Side-chain preferences of a nanobody modelled against a HEPN domain protein

The starting design is a 116-residue nanobody that sits against a largely helical surface of its target, a HEPN domain-containing protein from the TACK group. All structures and changes in binding described here come from computation, and none is measured experimentally.

The target sequence, possibly one domain of the protein, is: MMDEYRKGWALRYLREAKAELEAARKIPYMAPSLVVESIRKARNAIYYSLGEPAFIEVLVREEARKVKPTNDSVLRFLMEIEEMVQQLAQLEEVNGEAMMNQADTLVQIATDIVETLTEERFEN

The starting nanobody is: QLQLVESGGGLVQAGGSLRLSCTASGSMYLAGWFRQGPGKEREFVAVILLSGGSTYYVDSVKGRFTISRDNAKNTLYLQMNSLKSEDTAVYYCAAVSEDNPLKTYWGKGTRVTVSS

A model of the two together, with the target as the first chain:
Amino acid sequence: MMDEYRKGWALRYLREAKAELEAARKIPYMAPSLVVESIRKARNAIYYSLGEPAFIEVLVREEARKVKPTNDSVLRFLMEIEEMVQQLAQLEEVNGEAMMNQADTLVQIATDIVETLTEERFEN
Amino acid sequence: QLQLVESGGGLVQAGGSLRLSCTASGSMYLAGWFRQGPGKEREFVAVILLSGGSTYYVDSVKGRFTISRDNAKNTLYLQMNSLKSEDTAVYYCAAVSEDNPLKTYWGKGTRVTVSS
Repeated sequence: MMDEYRKGWALRYLREAKAELEAARKIPYMAPSLVVESIRKARNAIYYSLGEPAFIEVLVREEARKVKPTNDSVLRFLMEIEEMVQQLAQLEEVNGEAMMNQADTLVQIATDIVETLTEERFEN
Repeated sequence: QLQLVESGGGLVQAGGSLRLSCTASGSMYLAGWFRQGPGKEREFVAVILLSGGSTYYVDSVKGRFTISRDNAKNTLYLQMNSLKSEDTAVYYCAAVSEDNPLKTYWGKGTRVTVSS
């Protein structure tokens, strides 16, 4: 069943995103790369929870080319998620705490969405 | 809502060509092809945004595969040239409609076997 396939990937990406973010807290030398991997996996978890990621990526890219923002509230949300990911991935000199807090926010958003749409709960 | 029926799969020699078709029961907004090779995860191959014609491909097929459409017939095509053994897979048509662009509909797949 295609829904179970997406559910499986959403849960896997979320678990890995959480683990990589925790590793970033413990290994400062690797933190920038671990945070980037974490936020990209959190985005992938959101995408798998909502639909097919390859299609969502195209929808987001095509919307980003438009001058006027869309009226579709879900697509606007996905644009905001993409902006958060791009901003965090491009930070070269950032207060480590501020970067970690923003990554925590994205991973928590992904957690809330994945738990709601898959009806699974994560233990922590 | 959308029903998708693939056709055109078969056996072809390496270096050869094959054209897949996917006929939809209604209008598509975004449509594409995915494939699952033996023992592999399903992977993205190509996608077309039907209103503007924008296309995107996985790197391994760029220059060899072409996605296209006939909107009057609600039909999606995948022209596969210079086929390699690595292209052996079940190919799936997938699409979304305008009324729910996050809901993906899938065909049952068509098998492509590339012999050396």

Numbering is sequential along each chain, with no antibody scheme, and residues belong to the nanobody unless assigned to the target. L30, F34, V47, A94, V96 and T104 gather around target F55. Nearby, Y29, L49 and Y56 cover the target's helical stretch from V58 to E62, while L102 reaches target L50, I56 and V74. E41 rests on target W9, and R42 forms a salt bridge with target E52. Each step mutates the working design, the best variant so far, and is judged against it.

Given N100→E and L102→G, the first variant is expected to fall far short of the working design in binding. N100 has no stable contact, whereas L102 lies against the hydrophobic target residues L50, I56 and V74. The variant cannot be placed reliably on the target. Loss of the leucine side chain is a plausible cause, although the two mutations are not separated.

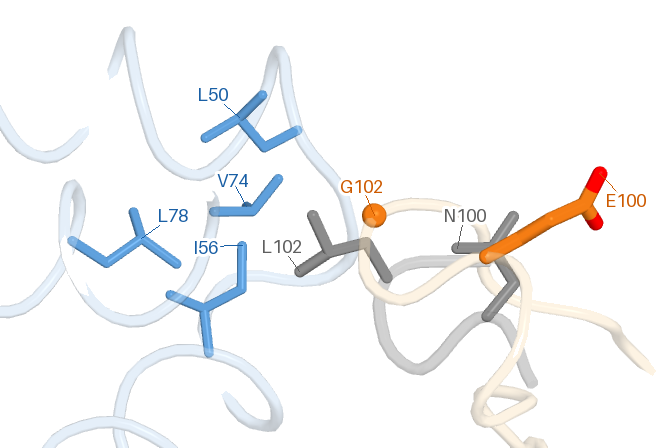
L102→G and N100→E, with old side chains in gray, new ones in orange, and target L50, I56, V74 and L78 in blue. In every panel, a dashed line is a polar contact in that particular model; the description keeps to bonds found in a majority of the models.

For L49→K with L102→V, the predicted verdict is destabilizing for binding. K49 keeps the contact with target E62 and adds a salt bridge, but also approaches the like charge of target K66. The shorter V102 retains target L50 and V74 while losing I56, and E41 leaves target W9. These costs appear to outweigh the new ion pair.

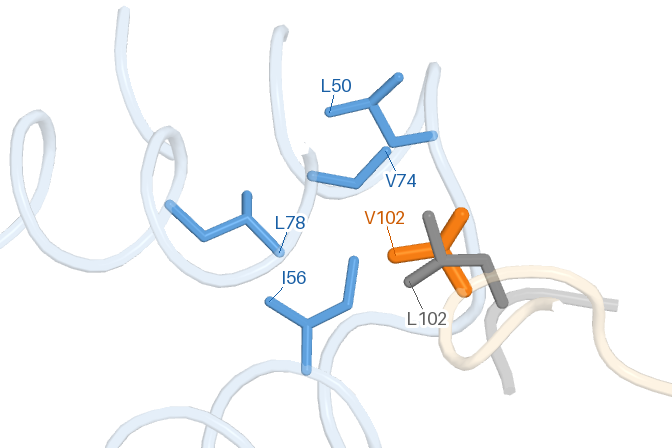
L102→V beside target L50, I56, V74 and L78.

Under L30→F and P101→N, modelled binding is far worse. L30 normally fits against target F55, V58 and L59, while P101 only grazes that last residue. No dependable arrangement emerges for the variant, so it is only an inference that the aromatic ring is too large for this site.

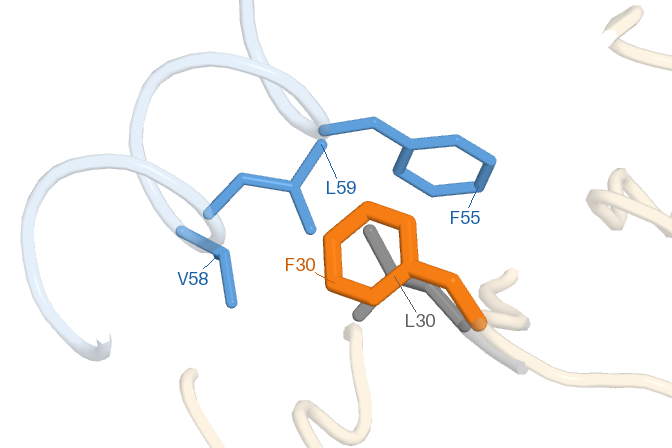
L30→F, laid onto the earlier design's pose, with target F55, V58 and L59.

The pairing of G32→Y with T104→K greatly weakens predicted affinity. G32 lies at the edge of target F55, and T104 rests against target E52 and F55. Lysine might seem suited to the glutamate, but the complex is too uncertain to show such a bridge. Either larger side chain could crowd the target's phenylalanine.

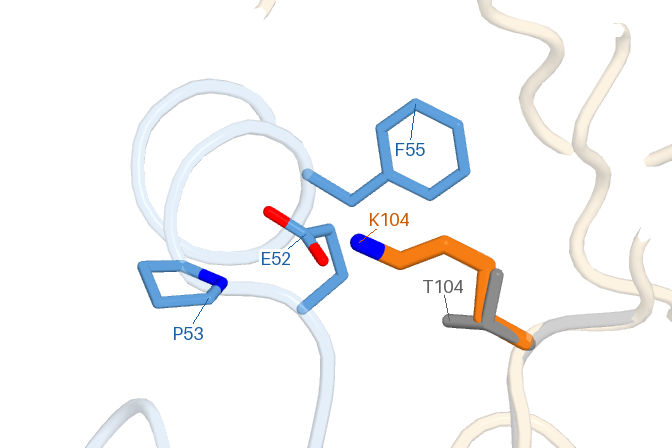
T104→K, overlaid on the earlier pose, with target E52, P53 and F55.

With G32→V and A94→L, the variant is expected to trail the working design by a wide margin. Both original residues are small and border target F55, with A94 making the firmer contact. The replacements have no trustworthy placement. Hydrophobic bulk helps only where there is room for it, and here there may be little.

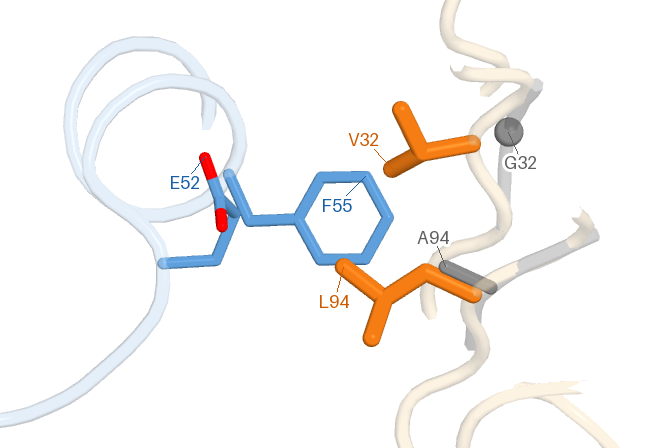
A94→L and G32→V, overlaid on the earlier pose, with target E52 and F55.

The next step, G32→S with A95→F, is computed to destabilize binding. Serine meets target F55 more fully than glycine does, position 95 remains marginal to that ring, and L49 gains contact with target V58. These contacts do not explain the decline, though burying a hydroxyl or fitting phenylalanine into the nanobody's fold could carry a cost.

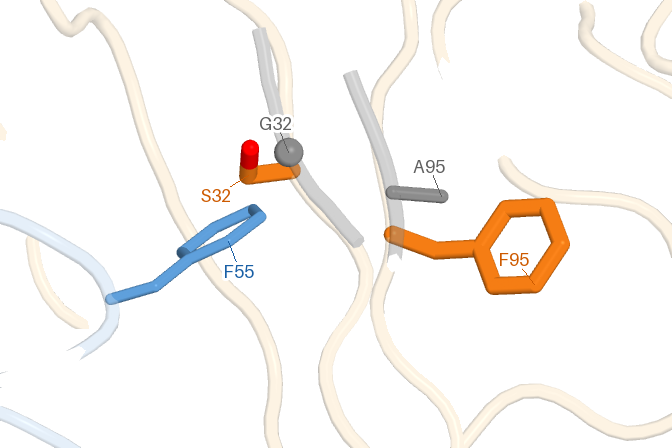
G32→S and A95→F near target F55.

Under G32→R and P101→K, predicted binding is much poorer. The original residues only brush target F55 and L59, respectively, and the variant finds no convincing position. Both replacements bring long, charged side chains toward hydrophobic surface, where crowding and the loss of surrounding water are likely to be costly.

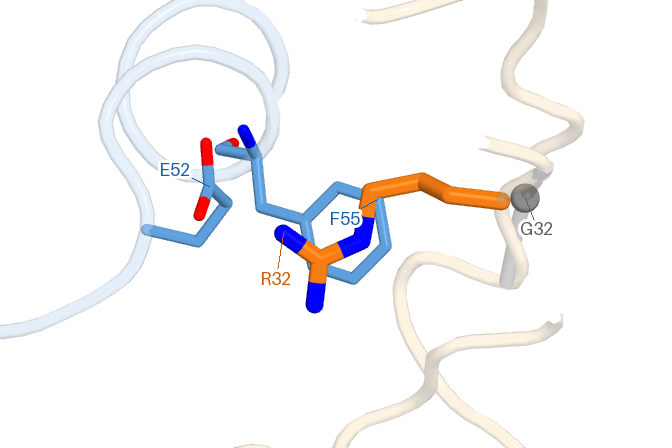
G32→R, laid onto the earlier pose, with target E52 and F55.

Combining A94→K with L102→G sharply lowers predicted affinity. One mutation puts a charge where alanine meets target F55, and the other removes the side chain that covers target L50, I56 and V74. The new contacts cannot be read with confidence, and either change could account for the result.

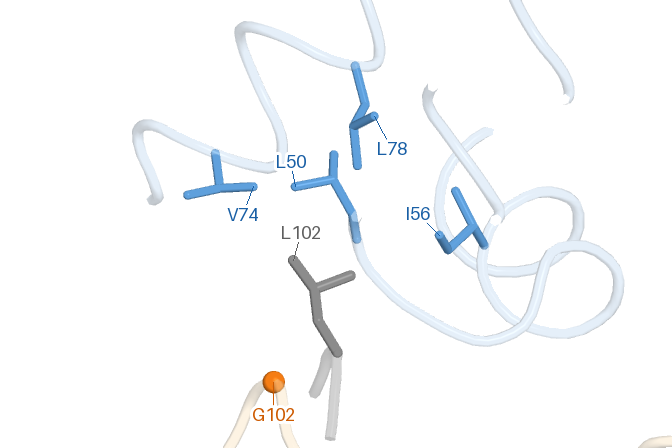
L102→G with target L50, I56, V74 and L78.

Given L49→V and G52→D, the variant is expected to surpass the working design in binding. Valine preserves the contact with target E62. Where glycine has no lasting partner, D52 forms a salt bridge with target R65, despite lying near the like charge of target E62. P101 also settles against target L59. The ion pair is an attractive explanation, but its effect is not isolated from that of the smaller valine. Both mutations enter the working design.

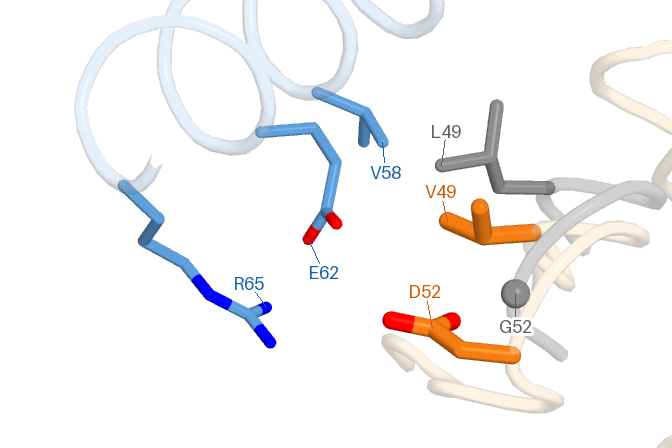
L49→V and G52→D with target V58, E62 and R65.

For Y56→W with A94→W, the computed verdict is strongly destabilizing for binding. Y56 lies along target V58 and R61 and hydrogen-bonds to target E62, while A94 abuts target F55. The variant's position is unresolved. Tryptophan lacks the tyrosine hydroxyl, and at position 94 it probably overfills the space, in keeping with the leucine and lysine variants.

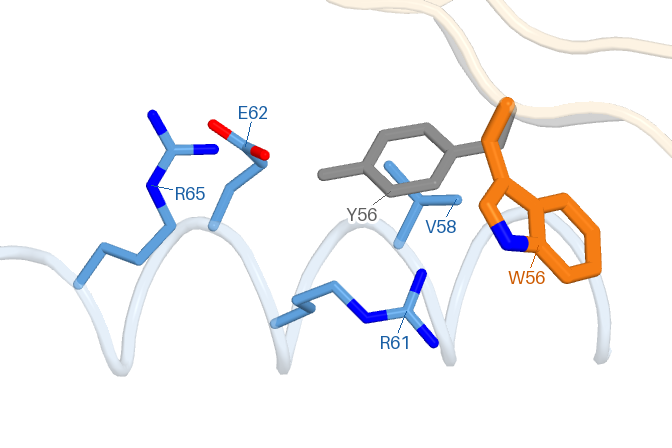
Y56→W, overlaid on the earlier pose, with target V58, R61, E62 and R65.

Under L30→T and S54→L, modelled binding is far weaker. L30 contacts target F55 and V58 in the working design, but the shorter, more polar threonine keeps only the former. T104 also loses target E52. Position 54 skims target E62 and R65 both before and after, which suggests that the thinner packing at position 30 matters more.

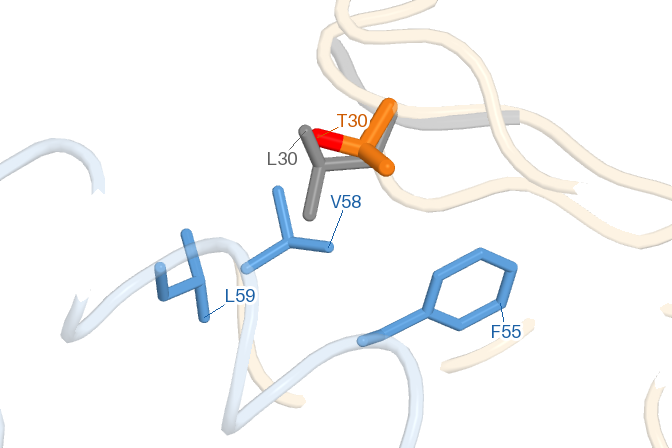
L30→T beside target F55, V58 and L59.

Together, V96→T and E98→D improve predicted affinity. Threonine, similar in shape to valine, stays against target F55, and neither acid at position 98 holds a steady contact. The visible gain lies elsewhere, as E41 now rests on target Y13 and hydrogen-bonds to target Y13 and Y48. A small shift in seating may be responsible, but the local contacts do not show how. Both mutations are carried forward.

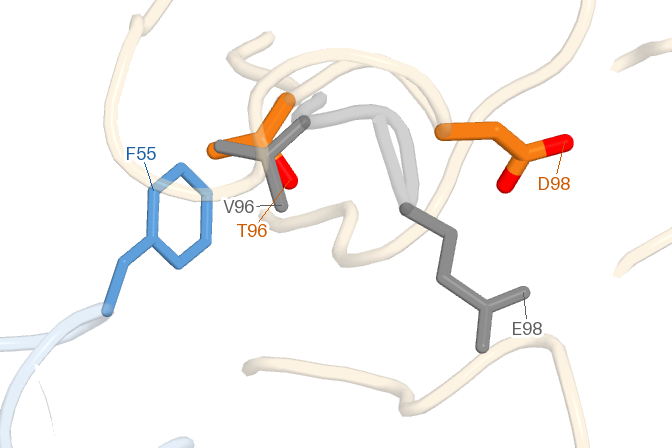
V96→T and E98→D with target F55.

With L30→I and Y56→N, the variant is expected to fall short of the working design. Isoleucine keeps leucine's contacts with target F55, V58 and L59, but asparagine loses both the packing against target V58 and the hydrogen bond to target E62. E41 also gives up its bonds to the target tyrosines, although L102 gains target L59. The lost contacts implicate position 56 without clearing position 30.

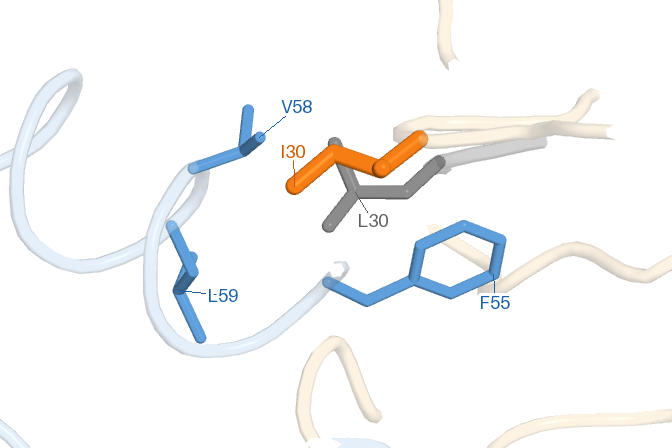
L30→I beside target F55, V58 and L59.

The step to V49→I and L102→G is predicted to be heavily destabilizing for binding. Beforehand, V49 touches target E62 and L102 touches target I56; afterwards, no reliable complex is obtained. Every variant with glycine at 102 fares this way despite different partner mutations, suggesting a need for leucine's hydrophobic surface or for a less flexible loop.

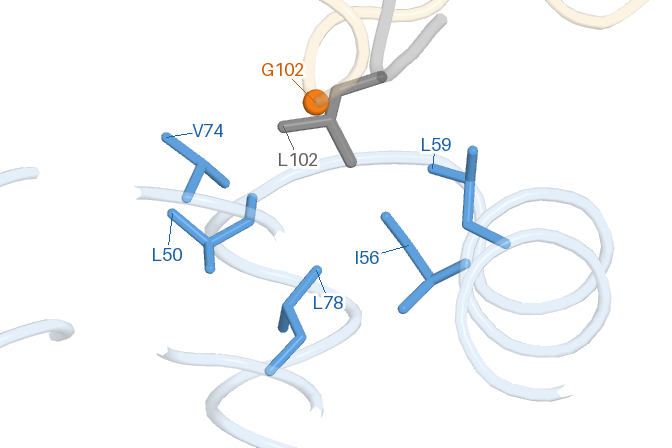
L102→G with target L50, I56, L59, V74 and L78.

Under D52→N and Y56→H, computed binding is worse. N52 hydrogen-bonds to target E62 and removes the like-charge pairing, but forfeits the salt bridge to target R65. H56 keeps target V58 and trades tyrosine's bond to target E62 for packing and a hydrogen bond with target R61. L30 also loses target V58, and E41 loses target Y13. The new bonds apparently do not repay these losses.

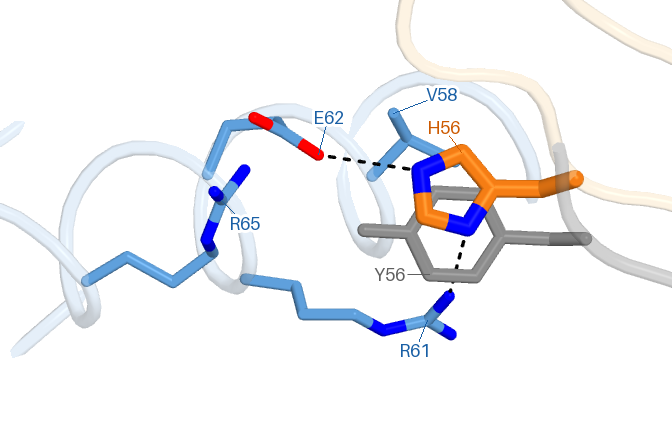
Y56→H among target V58, R61, E62 and R65.

Introducing S54→N and T96→D leaves predicted affinity about as it is. Asparagine turns a glancing contact into a hydrogen bond with target E62, and aspartate remains against target F55. A helpful bond may offset an awkward charge beside the ring, or both changes may simply be tolerated. Neither is retained.

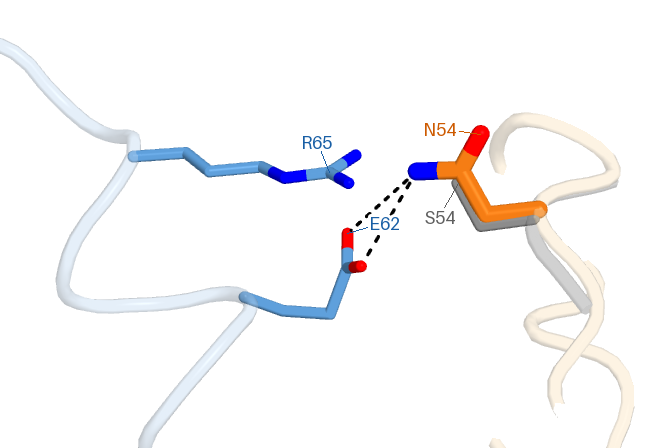
S54→N near target E62 and R65.

Given Y29→K and Y56→E, the variant is expected to bind less well than the working design. K29 still lies against target L59, but its charge is close to target K66. E56 gains a salt bridge with target R61 while losing tyrosine's contacts with target V58 and E62, and E41 loses its bonds to target Y13 and Y48. As with K49, a new salt bridge seems insufficient when repulsion and lost packing accompany it.

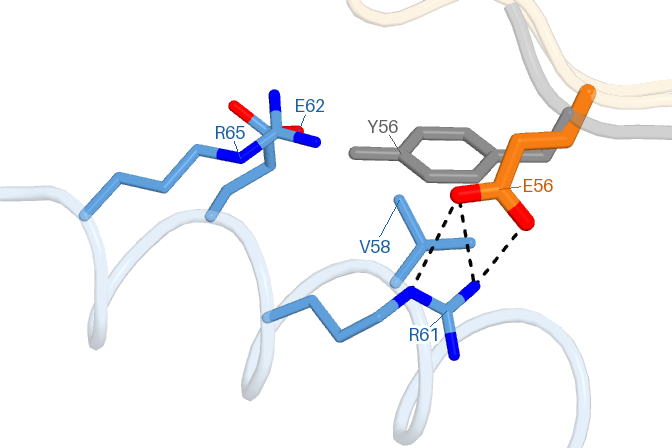
Y56→E among target V58, R61, E62 and R65.

For G32→Y with S54→Y, the modelled verdict is severely destabilizing for binding. Both original residues make only light contact, G32 with target F55 and S54 with target E62 and R65. The variant cannot be positioned with any assurance. Crowding at position 32 would fit all the substitutions there, though the second tyrosine may contribute.

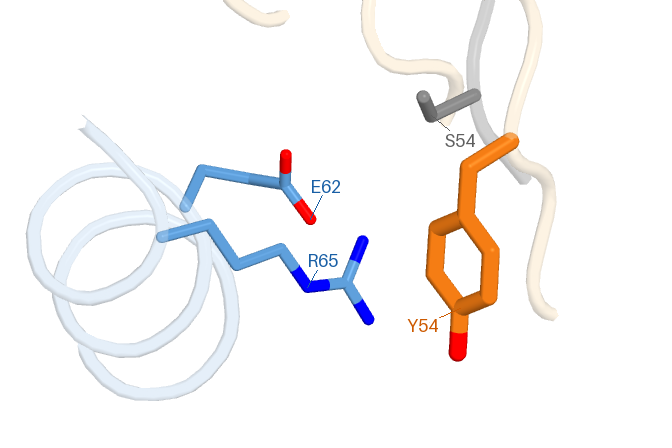
S54→Y near target E62 and R65.

The best design overall carries L49→V, G52→D, V96→T and E98→D. It is predicted to bind far better than the starting design, with moderate confidence in the modelled interface.

Its sequence is: QLQLVESGGGLVQAGGSLRLSCTASGSMYLAGWFRQGPGKEREFVAVIVLSDGSTYYVDSVKGRFTISRDNAKNTLYLQMNSLKSEDTAVYYCAATSDDNPLKTYWGKGTRVTVSS

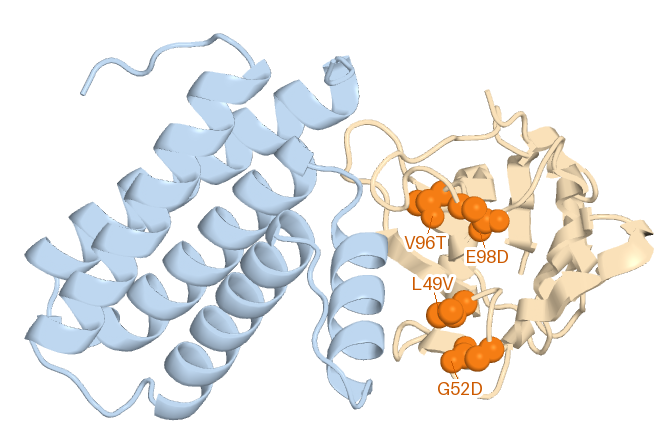
The whole final complex, with the target in pale blue, the nanobody in pale orange, and side chains that differ from the start as orange spheres.

The predictions favor a binder that fits closely around target F55 and its hydrophobic neighbours. L30, F34, V47, A94, T96 and T104 surround the ring, with F44 on target A54, Y29 and P101 on target L59, L102 on target I56, and W106 on target E52. Because the mutations come in pairs, preferences at single positions remain inferences. They point to leucine at 30 and 102, very small residues at 32 and 94, and a compact side chain, which may be polar, at 96.

Around this core, the predictions favor tyrosine at 56, which combines packing against target V58 with a hydrogen bond to target E62, and valine at 49 together with an aspartate at 52 that reaches target R65. E41 and R42, never varied, extend the interface to target Y5, W9, Y13 and Y48. The changes to avoid are added bulk or long charged side chains beside target F55, glycine at 102, positive charge near target K66, and new polar contacts made at the expense of existing packing.